# A nanobody against a peptidase C39-like protein

The starting design was a nanobody of 124 residues, modelled against a bacterial peptidase C39-like domain-containing protein.

Starting nanobody: DVQLVESGGGLVQPGGSLRLSCAASGFTFDDYVISWFRQAPGKEREFIGAIRGLEDITYYAVSEKGRFTISRDNSKNTLYLQMNSLRPEDTAVYYCAARPLFPTKGQRPEPRYWGQGTLVTVSS

Target: MLKKVINVPYIDQTKDWPTGCESVSAVMLLKYLGIDITVEEFVERHLERKPLFEKDGRLYGADPRKVFVGSPADENSMGCYAPVIRKALKGALCRAAECGTGLQGTVQDVWEPVDLTGVPVEVLLREYINNDMPVIFWASIDLKETYAGPEWIVADTGETFEWRSNEHCMLLVGYDEENYYFNDPWHNHGLIGYGRKLVEKRHAEQYEMAVSVRKERKEND

Predicted starting complex, target first:
Amino acid sequence: MLKKVINVPYIDQTKDWPTGCESVSAVMLLKYLGIDITVEEFVERHLERKPLFEKDGRLYGADPRKVFVGSPADENSMGCYAPVIRKALKGALCRAAECGTGLQGTVQDVWEPVDLTGVPVEVLLREYINNDMPVIFWASIDLKETYAGPEWIVADTGETFEWRSNEHCMLLVGYDEENYYFNDPWHNHGLIGYGRKLVEKRHAEQYEMAVSVRKERKEND
Amino acid sequence: DVQLVESGGGLVQPGGSLRLSCAASGFTFDDYVISWFRQAPGKEREFIGAIRGLEDITYYAVSEKGRFTISRDNSKNTLYLQMNSLRPEDTAVYYCAARPLFPTKGQRPEPRYWGQGTLVTVSS
């Protein structure tokens, strides 16, 4: 029976980052790449955020495809979608390259973020996990169903956005014949396995959102 | 309106090559996953491969590994399927399809728009 699990340092979200699953998962990936960054630094420097607010009895907020809605440190906040984490990773990776040193002063490999939304899980395993690259991966808390959460008016478009509560983001680090394995930042779950079919279902219900990194593409490629 | 129009089909001998085109209008590739499918007579529609426009990510059904290549030309808003080493069992109508990355709330992530198809016949 084949089993693949990448060894990635674990970070729990419970104490300081009650709504920060995406940021904690991103920082686990960055630490795996050897980038010395805290979740606090990632959030403060690289994660665009806009709060929910009330005006005339109505709730307003931002589009979670563009910014984090709320704050990862605030239990009453929402979250963000893959494009937001891709953008935050770009900032963090650019700063790491500027501050990083290679052997004898040469620049180390340059990583670029990649939004893998819509890429089938089998491809994520083949192209990323099997090449020792973890994947930031959206699904749901404990793989339970999501349910209707708050609605708000997106301030710049006037459209109503309905948040799906119980959405979650973890770091996909491995698999075997029956399970996918994650560093799950939720409530000290640590390295945990979840059944393949249920994971695929919950992931699909979250638009198949995923983010990782690849070596920077050359201009002449 | 999103429109997809396939072209480039025809008759080809076994072992030959064809390049199919899918001309897109009414959208940018950055907001969609664009896929190729085929349907042989009497069979179900079969996924061939897809591209994510913004990230230039291509992926393929395992059965098509190594013979087919998906590429794009952004200046013409056109997707290509290069098919090499064609076999009689590749005879089918070939379709391109588009799936939005973030469909309207409550909708599942599946192809929303389909072309009319182009026939490929592989025969002596």

All structures, gains, losses and neutral effects here were computed rather than measured. Numbering is sequential along each chain, not by an antibody scheme.

The nanobody sat on the target through CDR2 and CDR3. In CDR2, R52 formed a salt bridge with target D115, E55 paired with target R86 and R214, and I57 and Y59 lay along the target's V114 to V123 stretch. In CDR3, F102 rested among residues including target Y81 and Y207, while R99 and K105 paired with target E208 and E162, respectively.

## 1. K105P

Nanobody K105 lay against target E162 and formed a salt bridge with it. Following K105P, the complex was predicted to be more stable, and this mutant became the current lead. Proline packed against target R164, and nanobody R99 and R108 gained contacts, although E55 lost its salt bridge to target R214. Proline may have stiffened CDR3 in a useful shape.

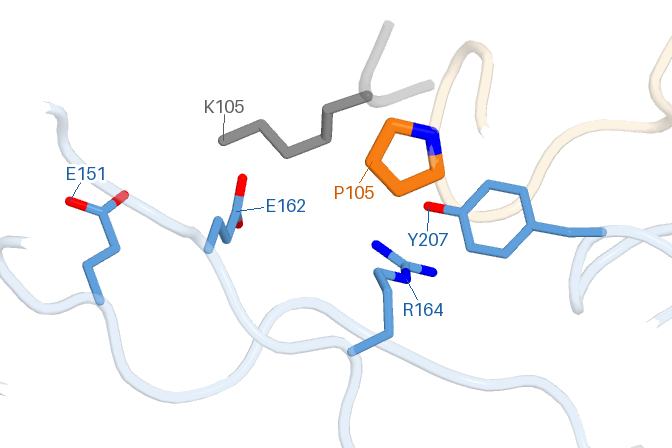
K105P near target E151, E162, R164 and Y207, with the old side chain gray, the new one orange and target residues blue. These views use one predicted model apiece and draw its polar contacts as dashes; a bond that most other predictions lack is treated as absent in the text.

## 2. F102L

Nanobody F102 touched target R65, Y81, P83, T117, Y207 and M209. When F102L was applied, the modelled association weakened, so the lead stood. Leucine kept only R65, and although neighbouring P103 picked up target Y81 and M209, that apparently could not replace the ring.

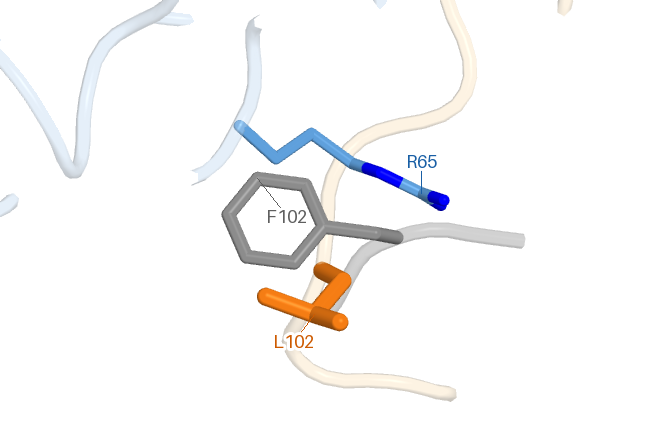
F102L beside target R65, with the old binder laid onto the new pose.

## 3. V33L

V33, in CDR1, only grazed target T117 and G118. In the V33L mutant, predicted binding was about as strong as in the current lead, and valine stayed. Leucine rested against G118, but nanobody E55 lost a hydrogen bond to the target D115 backbone, so small changes may have cancelled.

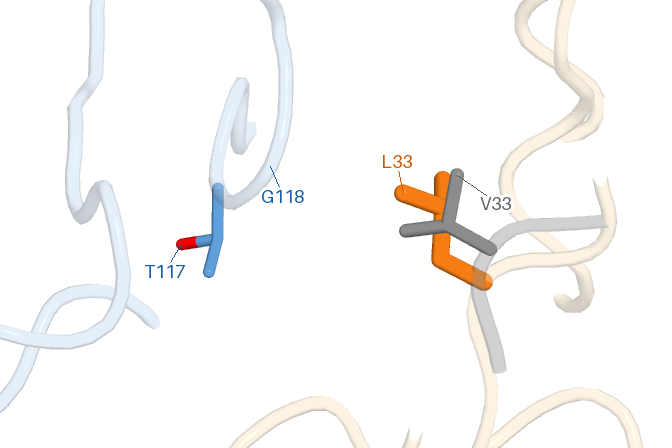
V33L beside target T117 and G118.

## 4. Y59T

Nanobody Y59 hydrogen-bonded to the backbone of target G118 and covered V119, P120 and V123. Once Y59T was in the sequence, predicted affinity was far lower, and the mutation was dropped. No reliable pose emerged, but threonine was plausibly too short for this nonpolar patch.

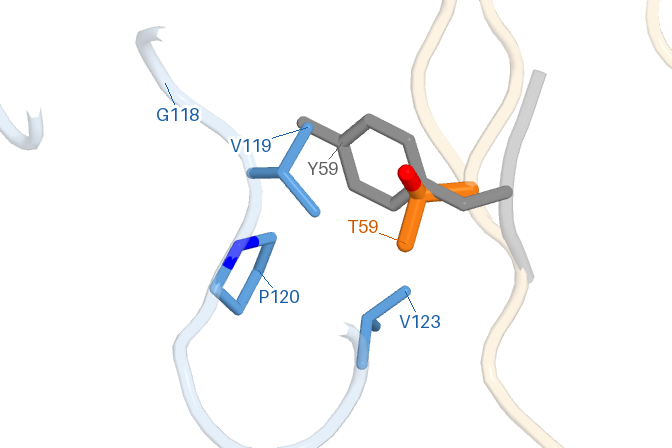
Y59T laid onto the earlier design's pose, near target G118, V119, P120 and V123.

## 5. Y59L

Leucine next replaced the same tyrosine over the target's V119 and P120 loop. In the presence of Y59L, computed binding appeared greatly diminished, leaving the lead unchanged. The mutant could not be placed with confidence, though the outcome suggested that hydrophobicity alone was insufficient.

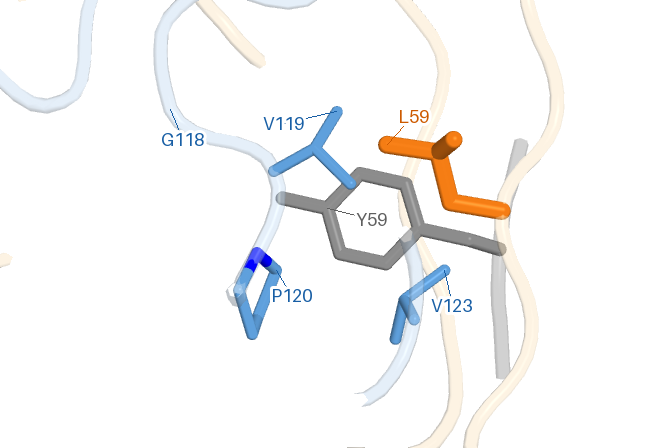
Y59L with target G118, V119, P120 and V123.

## 6. Y59M

Flexible methionine then stood in for nanobody Y59, whose contacts ran from target G118 to V123. Following Y59M, the modelled complex was far less stable, and the mutant was set aside. Methionine touched only V119, probably because a thin chain covers less surface than a flat ring.

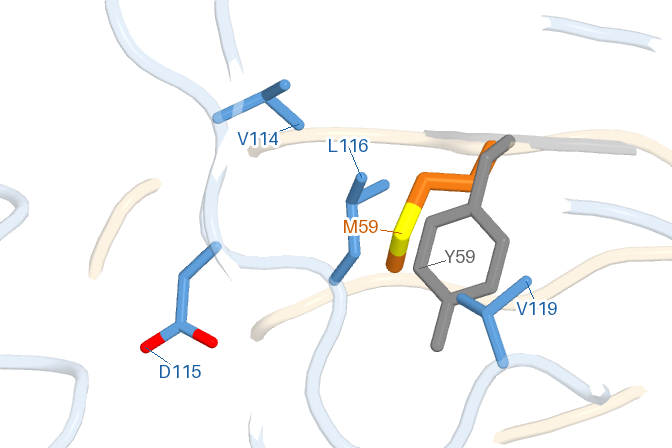
Y59M near target V114, D115, L116 and V119, with the old binder laid onto the new pose.

## 7. Y59F

This mutation removed the hydroxyl through which nanobody Y59 bonded to target G118. When Y59F was applied, binding was predicted to strengthen, and the mutant became the current lead. Phenylalanine lost the hydrogen bond but still covered target V119, P120 and V123. The ring seemed to be what mattered, and the hydroxyl may not have repaid the cost of shedding its water.

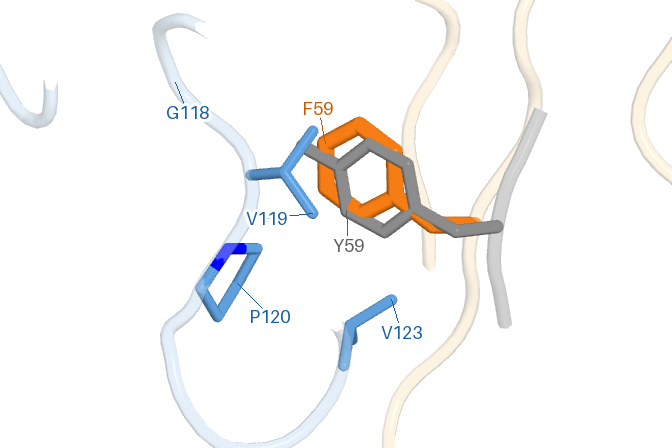
Y59F with target G118, V119, P120 and V123.

## 8. V33Y

Nanobody V33, lightly brushing target T117 and G118, became tyrosine. In the V33Y mutant, predicted binding was far weaker than in the current lead, which was retained. Tyrosine packed against both residues and hydrogen-bonded to the T117 backbone, so the contacts did not explain the loss. Its bulk may have been harder to accommodate than leucine's.

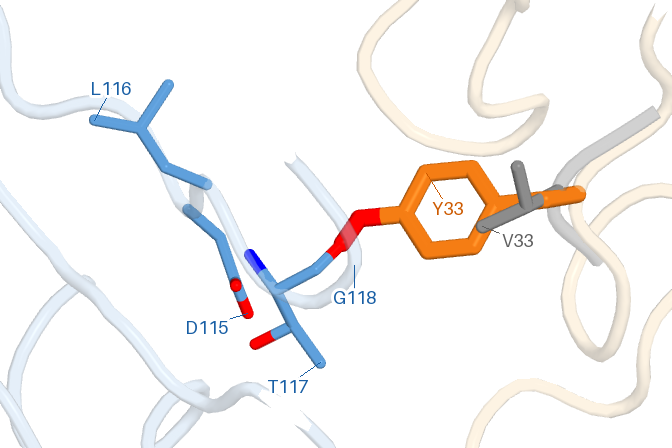
V33Y beside target D115, L116, T117 and G118.

## 9. F102V

In the current lead, F102 contacted target R65, Y81, P83, T117 and M209. Once F102V was in place, computed affinity was much lower, and phenylalanine stayed. There was no trustworthy pose to inspect, but short, branched valine presumably could not span that surface.

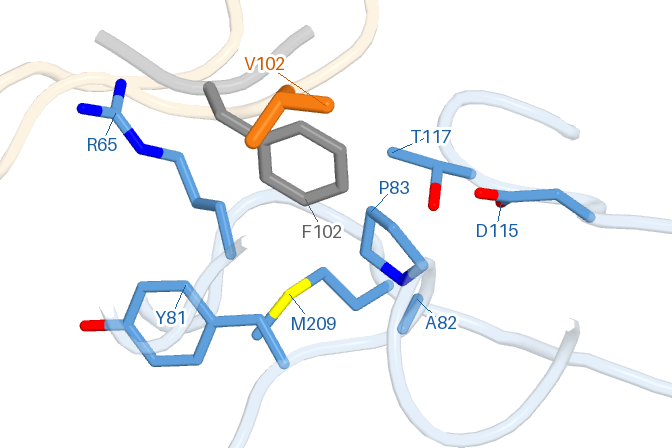
F102V with target residues including R65, Y81, P83, T117 and M209.

## 10. R52G

Nanobody R52 formed a salt bridge with target D115 and hydrogen-bonded to the backbone at D115 and T117. With R52G present, modelled binding appeared sharply diminished, and arginine was kept. Glycine made no lasting target contact, so the likely cause was the loss of a polar anchor.

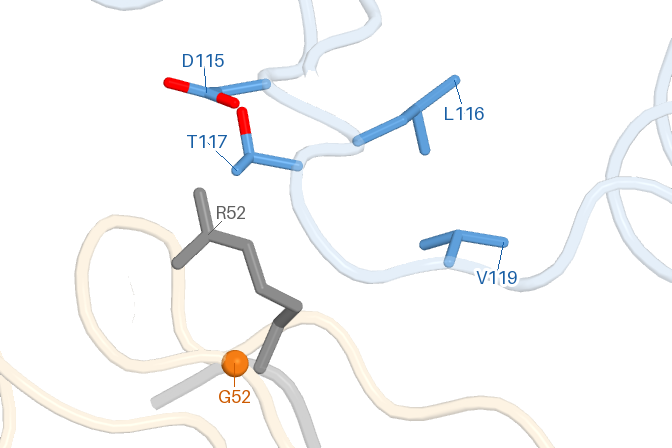
R52G near target D115, L116, T117 and V119.

## 11. L54S

L54, in CDR2, had no persistent contact with the target. Following L54S, the complex was predicted to be more stable, and this mutant became the current lead. Serine had none either, so the contacts offered no explanation. A small polar residue may simply have suited the loop better.

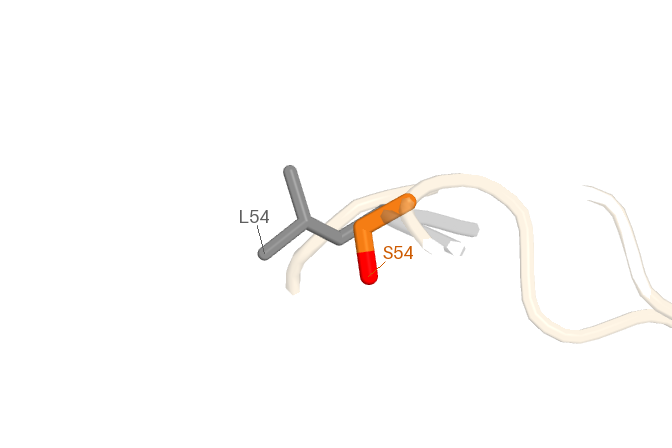
L54S, with no target residue close enough to be drawn.

## 12. G106S

The backbone of G106, in CDR3, hydrogen-bonded to that of target E205, a helix residue. When G106S was applied, predicted binding weakened, and the lead stood. Serine lost that bond, although nanobody P109 gained contact with target E208. The bond may have required a backbone geometry that glycine adopts more easily.

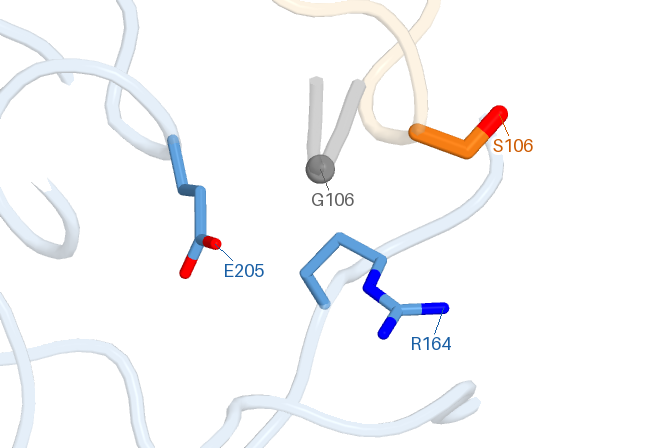
G106S near target R164 and E205.

## 13. Q107F

Nanobody Q107 only skimmed target A204 and E205. In the Q107F mutant, computed binding was weaker than in the current lead, so glutamine stayed. Phenylalanine found no stable partner, while nanobody P105 and R108 lost their packing against target R164 and A204, respectively. The ring probably disturbed the surrounding loop.

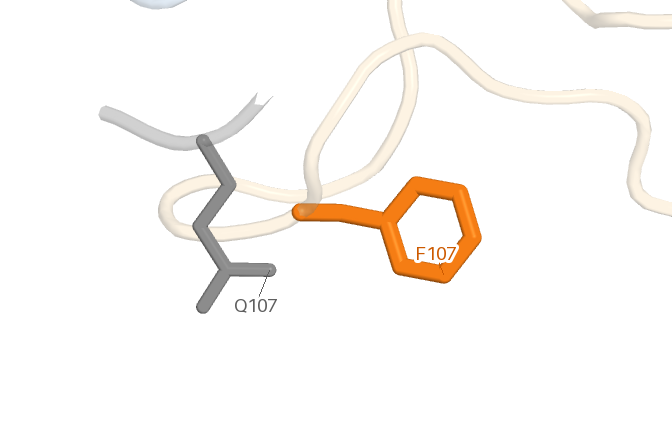
Q107F, with the old binder laid onto the new pose and no target residue near enough to be drawn.

## 14. R52N

Neutral asparagine replaced nanobody R52, which engaged target D115 and T117. Once R52N was in the sequence, predicted affinity was far lower, and the mutation was dropped. Asparagine kept the hydrogen bond to the T117 backbone but lost D115, and nanobody F59 let go of target V123. Together with the glycine result, this suggested a need for arginine's charge and reach.

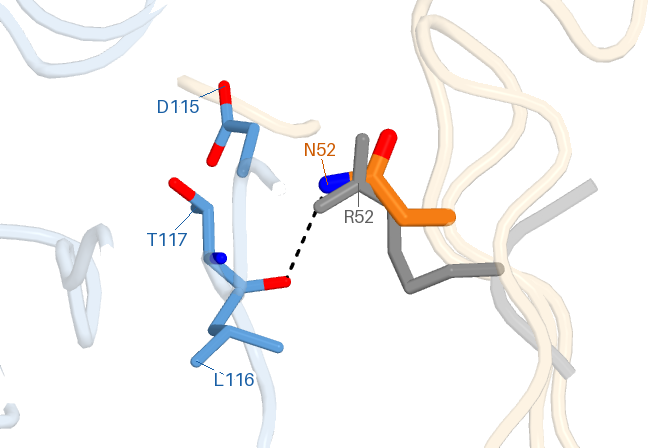
R52N beside target D115, L116 and T117.

## 15. F102L

F102L was repeated in the lead now carrying Y59F and L54S, where F102 touched target R65, Y81, P83, Y207 and M209. In its presence, modelled binding appeared greatly diminished, and the lead was unchanged. Leucine held R65, P83 and M209 but lost both target tyrosines, which again pointed to the value of a broad aromatic side chain.

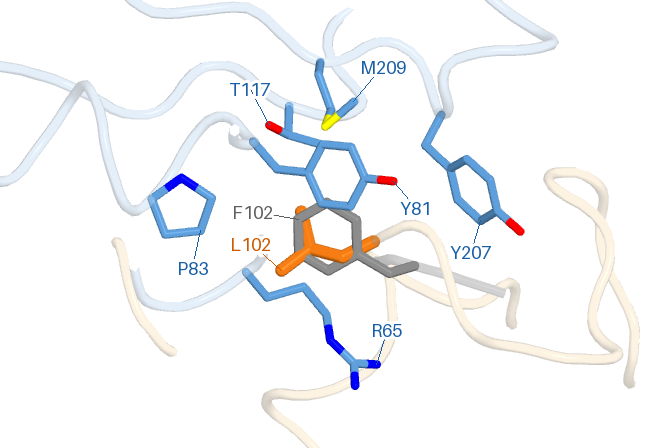
F102L with target R65, Y81, P83, T117, Y207 and M209.

## 16. R99L

R99, in CDR3, paired with target E208 and hydrogen-bonded to the Y207 backbone. Following R99L, the complex was predicted to be far less stable, and arginine stayed. Leucine scarcely reached E208, and its inability to make either polar interaction was the likely cause.

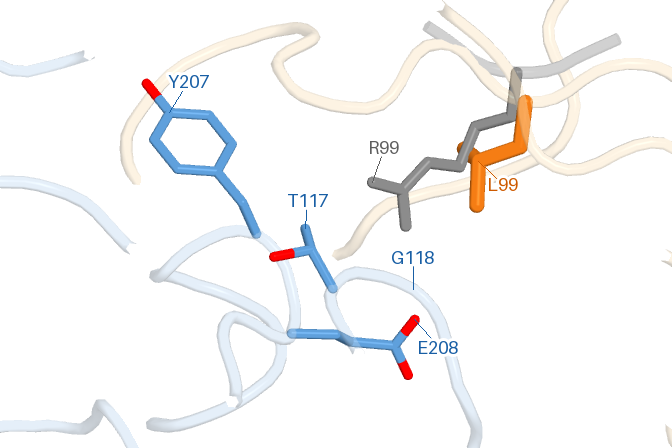
R99L near target T117, G118, Y207 and E208.

## What this target wants from a binder

The best design combined L54S, Y59F and K105P, and was predicted to bind far better than the start, with a confidently modelled interface.

Final nanobody: DVQLVESGGGLVQPGGSLRLSCAASGFTFDDYVISWFRQAPGKEREFIGAIRGSEDITFYAVSEKGRFTISRDNSKNTLYLQMNSLRPEDTAVYYCAARPLFPTPGQRPEPRYWGQGTLVTVSS

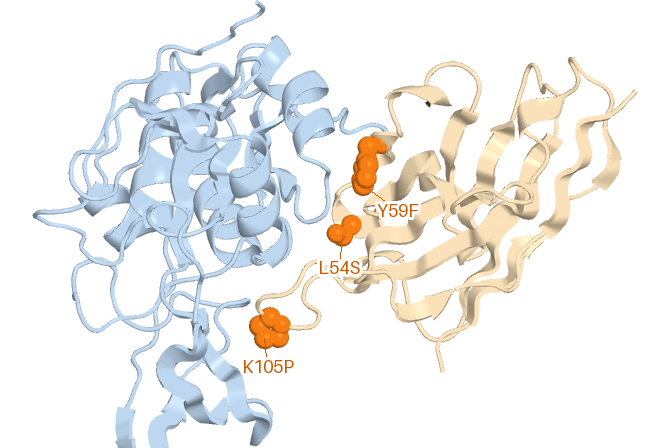
The whole final complex, with the target pale blue, the binder pale orange and the side chains that differ from the start as orange spheres.

The predictions favored aromatic rings at nanobody positions 59 and 102, the first over target V119, P120 and V123, the second against target R65, Y81, P83, Y207 and M209. Phenylalanine did best at both, and every nonaromatic replacement fared worse. They also favored arginine at nanobody positions 52 and 99, facing target D115 and E208. Nanobody E55 and D56 met target arginines in the final model, but neither was varied.

Around these anchors, the predictions preferred serine at 54, proline at 105 and glycine at 106, and accepted valine or leucine at 33. They argued against removing either anchoring arginine, or adding bulky rings at 33 and 107, where the nanobody only brushed the target.